The starting design is a 91-residue helical minibinder directed at a methionyl-tRNA formyltransferase-like protein from Acidobacteriota. All structures and binding outcomes here are computed, and none is measured.

Target: MQEEFEIFERMLSEAASRVAALYFQLPVAQLADAIYRERVYCYELYHQLRIRWNGFAFSLGGEVDKSGHPLFRGGPYAQAKPDLLVHEPGNMGRNLACVEVKPSIRPVAEFAEDLEKLTWFCDHAHYYRGIFLVYGSDDDETPGLDLLRARLRQAAEDRAIDLERICLMHHRGVGEQAARIQL

Starting binder: GFDDPDLSNFELVRYAHELDRDDLYRLLARAAERPDDEDAFFLVLIPAIEHGLRRGDRDGLLEFLADVKADFPADLSDSDYRAYAAVVRAQ

Backbone model:
Amino acid sequence: MQEEFEIFERMLSEAASRVAALYFQLPVAQLADAIYRERVYCYELYHQLRIRWNGFAFSLGGEVDKSGHPLFRGGPYAQAKPDLLVHEPGNMGRNLACVEVKPSIRPVAEFAEDLEKLTWFCDHAHYYRGIFLVYGSDDDETPGLDLLRARLRQAAEDRAIDLERICLMHHRGVGEQAARIQL
Amino acid sequence: GFDDPDLSNFELVRYAHELDRDDLYRLLARAAERPDDEDAFFLVLIPAIEHGLRRGDRDGLLEFLADVKADFPADLSDSDYRAYAAVVRAQ
Repeated sequence: MQEEFEIFERMLSEAASRVAALYFQLPVAQLADAIYRERVYCYELYHQLRIRWNGFAFSLGGEVDKSGHPLFRGGPYAQAKPDLLVHEPGNMGRNLACVEVKPSIRPVAEFAEDLEKLTWFCDHAHYYRGIFLVYGSDDDETPGLDLLRARLRQAAEDRAIDLERICLMHHRGVGEQAARIQL
Repeated sequence: GFDDPDLSNFELVRYAHELDRDDLYRLLARAAERPDDEDAFFLVLIPAIEHGLRRGDRDGLLEFLADVKADFPADLSDSDYRAYAAVVRAQ
């Protein structure tokens, strides 16, 4: 499944570059509390993937699709799908990727929860790889990628998180491709 | 079609990218009828704004936003309306 995963990763990277500005965060002018609509970002990302799918031999699903999946029963995540899933429905040997999406400004604890969830799906739902996609940047007093790496290291510290099977990705800004992060 | 009462959120987004402004207004009304899915309204509204921006019809888009605010005040808050209108005016 490595070649198929690499194809999906490239499609995801490109699809992210097509998510327009209004799907990120509303402009902060005169408002103290910006609203992140991460589910709206995820649905647009799904749309951009769908129109670029080009006969890719898997199905795209996940929380944005609300499809049922038998392997979700009986675990800590039985009712909580990842944001996106790449699989063949009814074929447990064809679970390619599970994706969690998070704005970069979220607390480390939320990163840890998503990374634990992705690890669980790789371990118990037999997904070949997880992807943790972080989008946006904190322009204020944050050095960007270095701080994000530090927060991701902290999120994974002393927890049941399998960073060998989780691809970390950063979608820094509008029009940019999502890119892999090395810790 | 887009008048199907059981459209998924994926179908809302697909139609929102395909439809013209008059059909998008009707689709907004359908999205507003989903009390347990607050995202559905914005899945239609945001592409509608993006289409208007790409077409360069700033004044028409501001009129559209004003109409949406008037007809869907529970779905489009004053703060969201001002933020979207500011984006449109900056173009």

Binder helix 1 lies along target Y43, E44, Y46 and H47. Helix 3 crosses target L22, Y23, R37, R39, V40 and Y43, while helix 5 reaches target L22, L26, P27 and R37. Each trial makes swaps in the best binder so far, the incumbent.

Problem. Rate H to N at position 17 with D to E at position 80: is the pair predicted to help, hurt or be neutral?

Solution. Neutral, so the incumbent stays. Binder N17 gives up histidine's contacts with target E44 and H47. The longer binder E80 keeps the salt bridge to target R37 and reaches I35. Loss and gain may cancel.

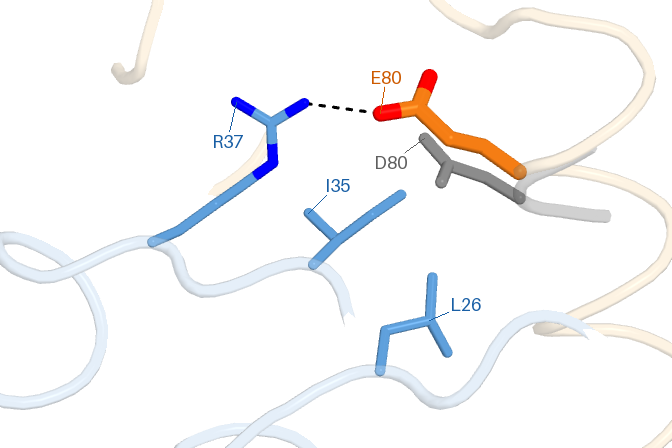
D to E at position 80 near target L26, I35 and R37, with the old side chain gray, the new orange and the target blue. Dashes in these pictures mark polar contacts in a single prediction; the discussion ignores those that don't recur across predictions.

Problem. How does V to F at position 13, with D to N at position 75, change predicted affinity?

Solution. It probably raises it, and both swaps carry forward. In helix 1, binder V13 touches target H47, whereas F13 lies against Y23, Y43 and E44. Binder E50 also gains a hydrogen bond to target Y23. Loop position 75 has no steady contact either way, so a ring among tyrosines is the likelier cause, though it is not tested alone.

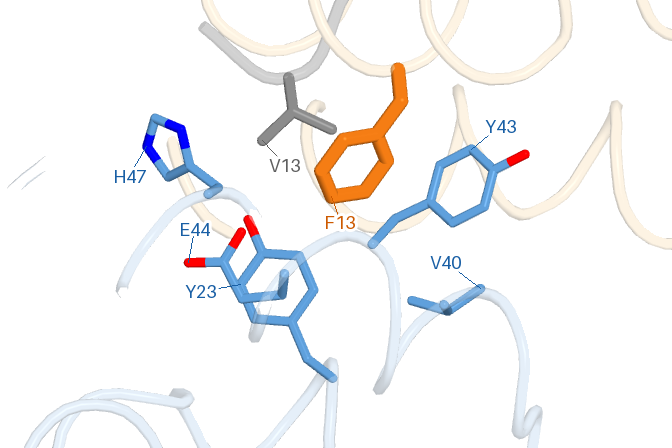
V to F at position 13 near target Y23, Y43, E44 and H47.

Problem. True or false: L to K at position 12 with F to M at position 13 would cost predicted binding.

Solution. True, much is lost. Binder position 12 stays off the target. Binder M13 keeps phenylalanine's partners, but a flexible chain may fit them less well than a flat ring. Binder E50 also sits near the like-charged target E44.

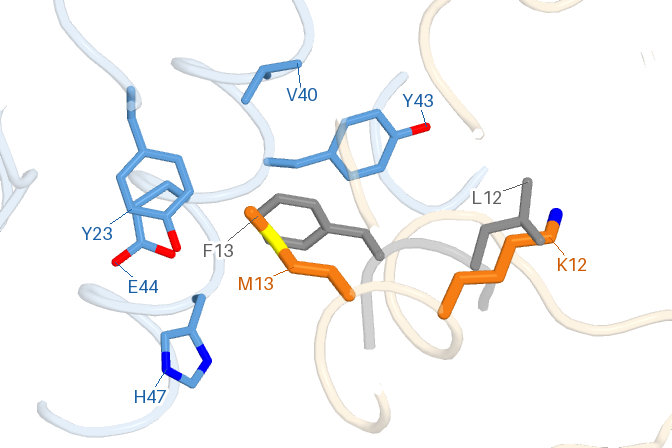
L to K at position 12 and F to M at position 13, with target Y23, Y43 and E44.

Problem. Is the variant with D to P at position 39 predicted to bind less well than the incumbent?

Solution. Yes, less well. Binder D39, in helix 3, rests against target R39, and proline does not. The salt bridge from binder D37 to that arginine also goes, as do hydrogen bonds to target Y23 and E44. Removing an acid beside arginine plausibly hurts.

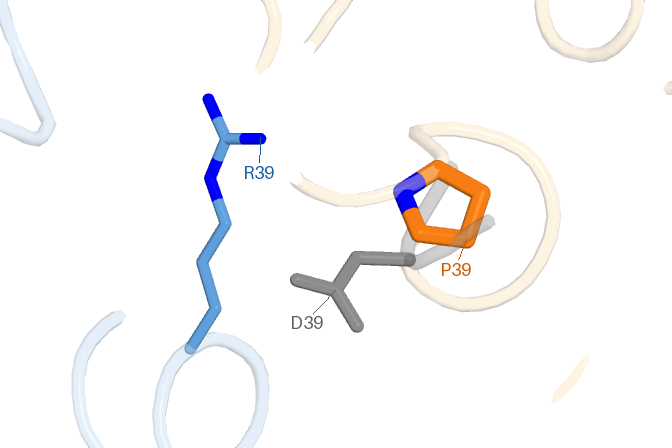
D to P at position 39 near target R39.

Problem. True or false: L to Y at position 43 with A to E at position 83 would boost predicted affinity.

Solution. False; it falls sharply. Binder Y43 adds target R39 to leucine's partners, V40 and Y43. Binder E83 trades alanine's contact with target L26 for a salt bridge to R37. The binder shifts, and its D37 and D39 both lose target R39, suggesting that the larger side chains do not fit the original pose.

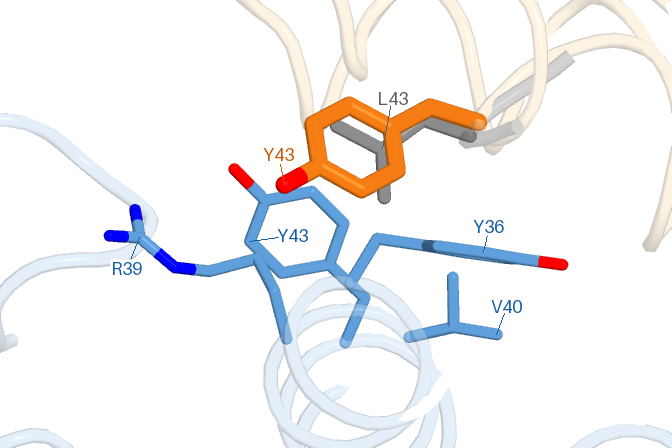
L to Y at position 43 near target Y36, R39, V40 and Y43.

Problem. Compare the incumbent with a variant carrying F to M at position 42 and E to D at position 50: which is predicted to bind more tightly?

Solution. The incumbent. Binder M42 still touches target R37, but without a ring to lay against the arginine. Binder D50 keeps the hydrogen bond to target Y23, loses A20 and sits near the acidic E44. Either swap could be responsible.

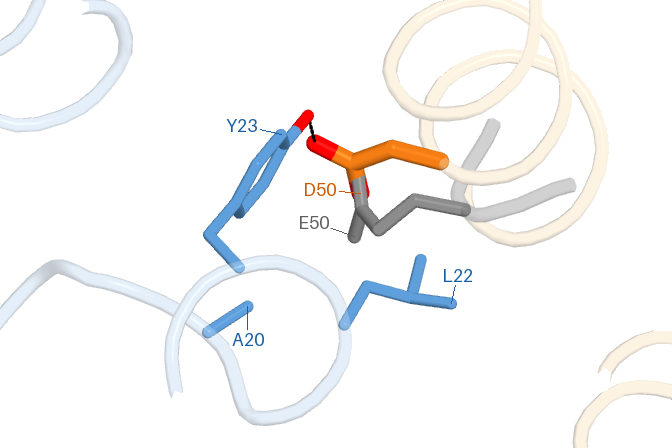
E to D at position 50 near target A20, L22 and Y23.

Problem. Rate N to Q at position 9 with F to L at position 13: what is the predicted effect?

Solution. It hurts badly. Binder Q9 touches target Y43, as asparagine does. Binder L13 keeps target Y43 but loses Y23 and E44, again suggesting that this site rewards the reach of a ring.

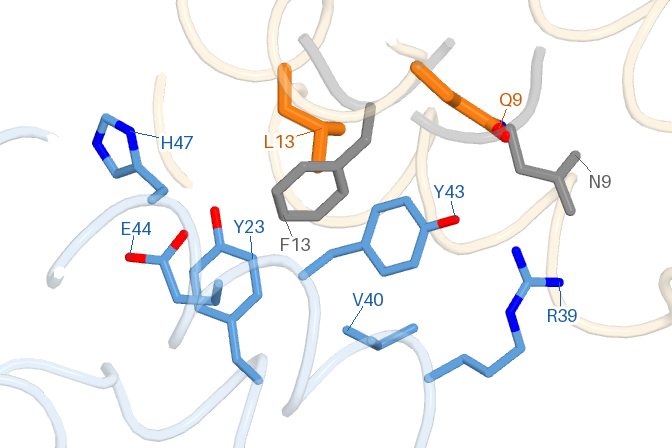
N to Q at position 9 and F to L at position 13, near target Y23, Y43 and E44.

Problem. How does I to V at position 46, with A to M at position 83, change predicted affinity?

Solution. It probably lowers it greatly. Binder V46 retains target L22, Y23 and V40, and binder M83 adds target I35 to L26. The contacts offer little explanation. Valine may underfill its hydrophobic site, or methionine may crowd helix 5.

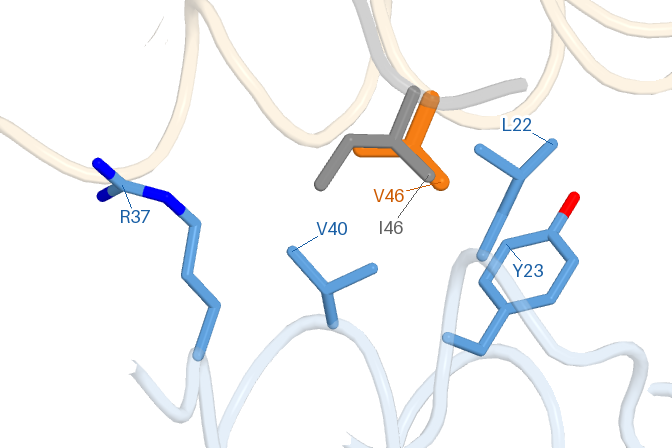
I to V at position 46 near target L22, Y23 and V40.

Problem. True or false: D to E at position 37 with I to R at position 49 would cost predicted binding.

Solution. True, and heavily: the binder no longer docks with any certainty. In the incumbent, binder D37 pairs with target R39 and binder I49 covers target L22. A charge beside that leucine seems the harsher change, but there is no reliable structure to confirm it.

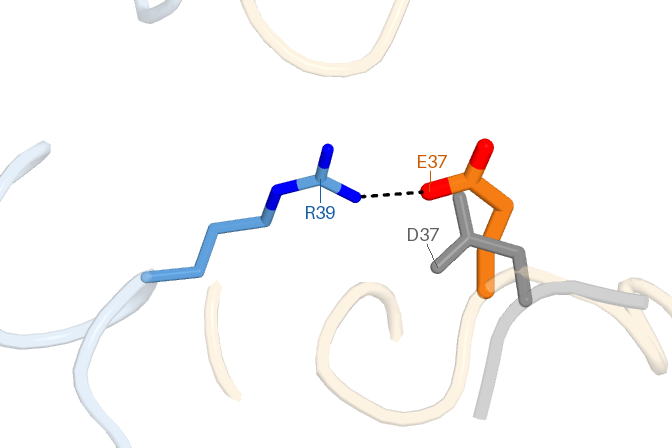
D to E at position 37 with target R39.

Problem. Is the variant with D to N at position 4 predicted to bind less well than the incumbent?

Solution. Yes, less well. This binder loop position has no steady target contact with either residue. Binder E50 loses its hydrogen bond to target Y23, but the contacts do not show why.

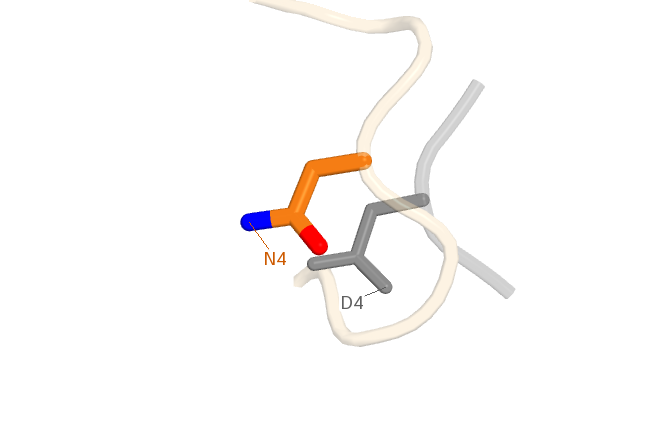
D to N at position 4, with no target residue close enough to draw.

Problem. True or false: I to H at position 49 with A to L at position 86 would boost predicted affinity.

Solution. False; it drops steeply. Binder H49 only grazes target L22, which isoleucine covers. Binder L86 reaches target P27 and V28, where alanine just brushes V28. This extra contact apparently cannot offset the losses, which include binder I46 on target V40 and binder D37 on target R39.

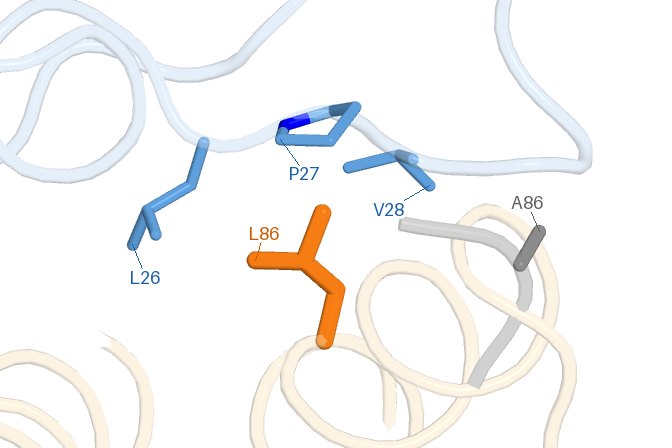
A to L at position 86 near target L26, P27 and V28, with the old binder laid onto the new pose.

Problem. Compare the incumbent with a variant carrying I to T at position 49: which is predicted to bind more tightly?

Solution. The incumbent. Binder T49 still touches target L22, but is smaller and more polar, and hydrogen bonds to target Y23 and E44 disappear. This lone swap suggests that the leucine needs a hydrophobic partner.

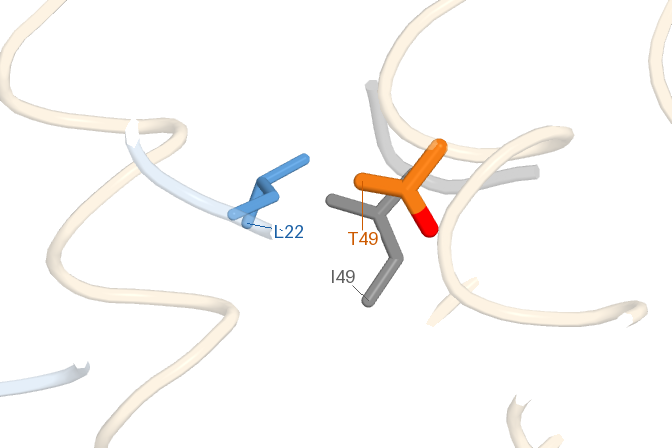
I to T at position 49 near target L22.

Problem. Rate E to D at position 50 with D to E at position 80: what is the predicted effect?

Solution. It helps, and both swaps carry forward. Binder D50 leaves target A20 but keeps the hydrogen bond to Y23. Binder E80 retains the salt bridge to target R37 and adds L26 and I35, while binder D39 also pairs with that arginine. Neither swap brought a gain with its earlier partner, and neither can take sole credit here.

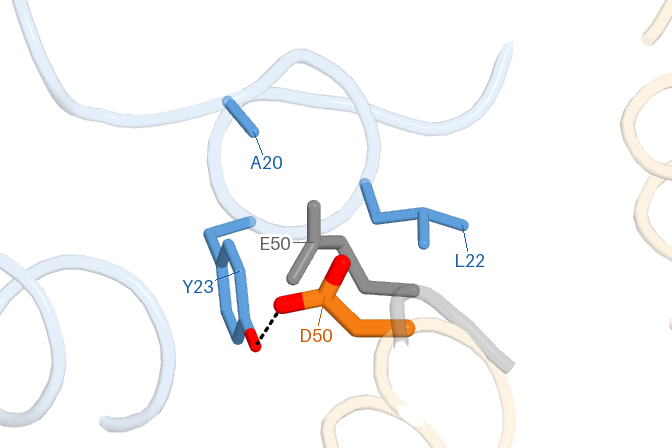
E to D at position 50 near target A20, L22 and Y23.

Problem. How does F to I at position 13, with D to A at position 50, change predicted affinity?

Solution. It probably lowers it greatly. Binder I13 keeps target Y43 and E44 but loses Y23. Binder A50 cannot make aspartate's hydrogen bond and only skims target L22. Both swaps withdraw from target Y23, which likely explains the fall.

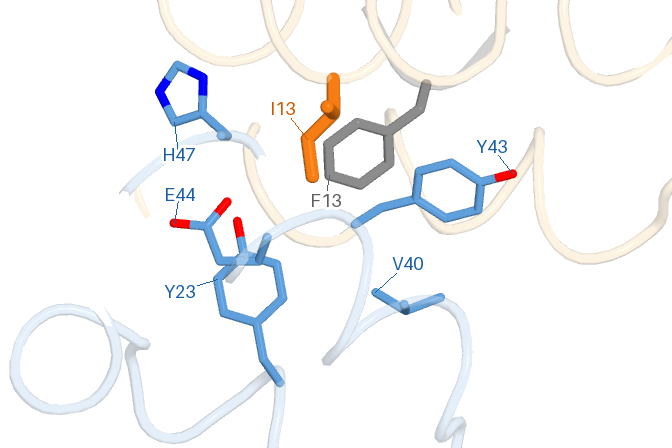
F to I at position 13 near target Y23, Y43 and E44.

Problem. True or false: P to A at position 47 with E to D at position 80 would cost predicted binding.

Solution. True, much is lost. Binder position 47 only brushes target Y23 either way, though proline may shape helix 3. The shorter binder D80 keeps target R37 but loses L26 and I35, and binder F13 loses target Y43. The swaps' effects cannot be separated.

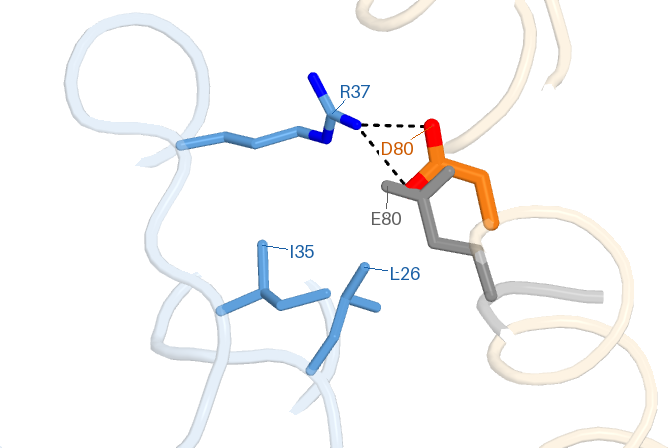
E to D at position 80 near target L26, I35 and R37.

Problem. Is the variant with L to K at position 12 predicted to bind less well than the incumbent?

Solution. No, it is predicted to bind better, and the swap is kept. Neither side chain steadily touches the target, but binder R14 now meets target H47 and binder H17 hydrogen-bonds to target Y23. Lysine may suit this position on helix 1 and help it settle. This also points to M13 as the likelier culprit in the third trial.

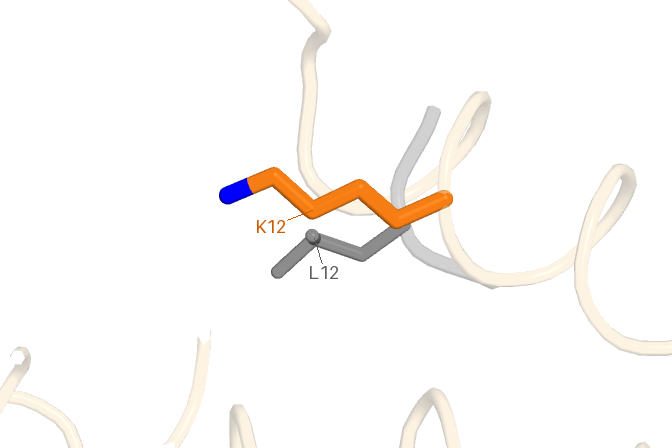
L to K at position 12, with no target residue close enough to draw.

The best design carries K12, F13, D50, N75 and E80. It has a confidently modelled interface and is predicted to bind far better than the start.

Final binder: GFDDPDLSNFEKFRYAHELDRDDLYRLLARAAERPDDEDAFFLVLIPAIDHGLRRGDRDGLLEFLADVKADFPANLSDSEYRAYAAVVRAQ

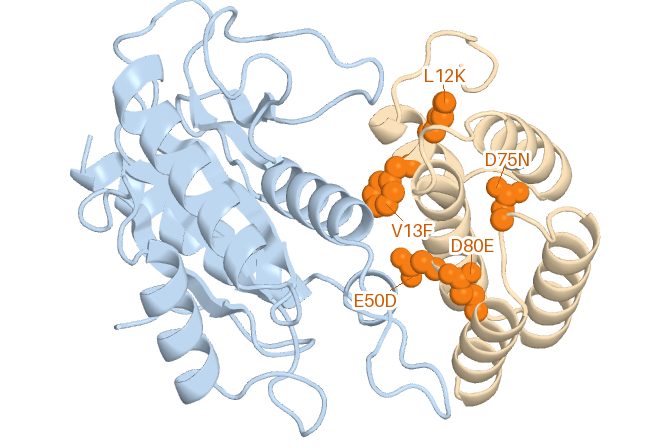
The final complex, with the target pale blue, the binder pale orange and the changed side chains as orange spheres.

The predictions favor a binder that covers this target's hydrophobic patch and meets its arginines with acids. On the patch, they favor an aromatic ring at binder position 13 between target Y23 and Y43, with binder L43, I46 and I49 spread over target Y43, V40 and L22. At the edge, they favor binder D50 hydrogen-bonded to target Y23, binder D37 and D39 beside target R39, and binder F42 and E80 against target R37, with the glutamate long enough to reach I35. Away from the interface, lysine is preferred to leucine at binder position 12.

The predictions disfavor polar or charged residues at binder position 49, proline at 39 and asparagine at 4. With less certainty, because these swaps come in pairs, they also disfavor non-aromatic residues at 13, a smaller one at 46 and added bulk at 43 or 83.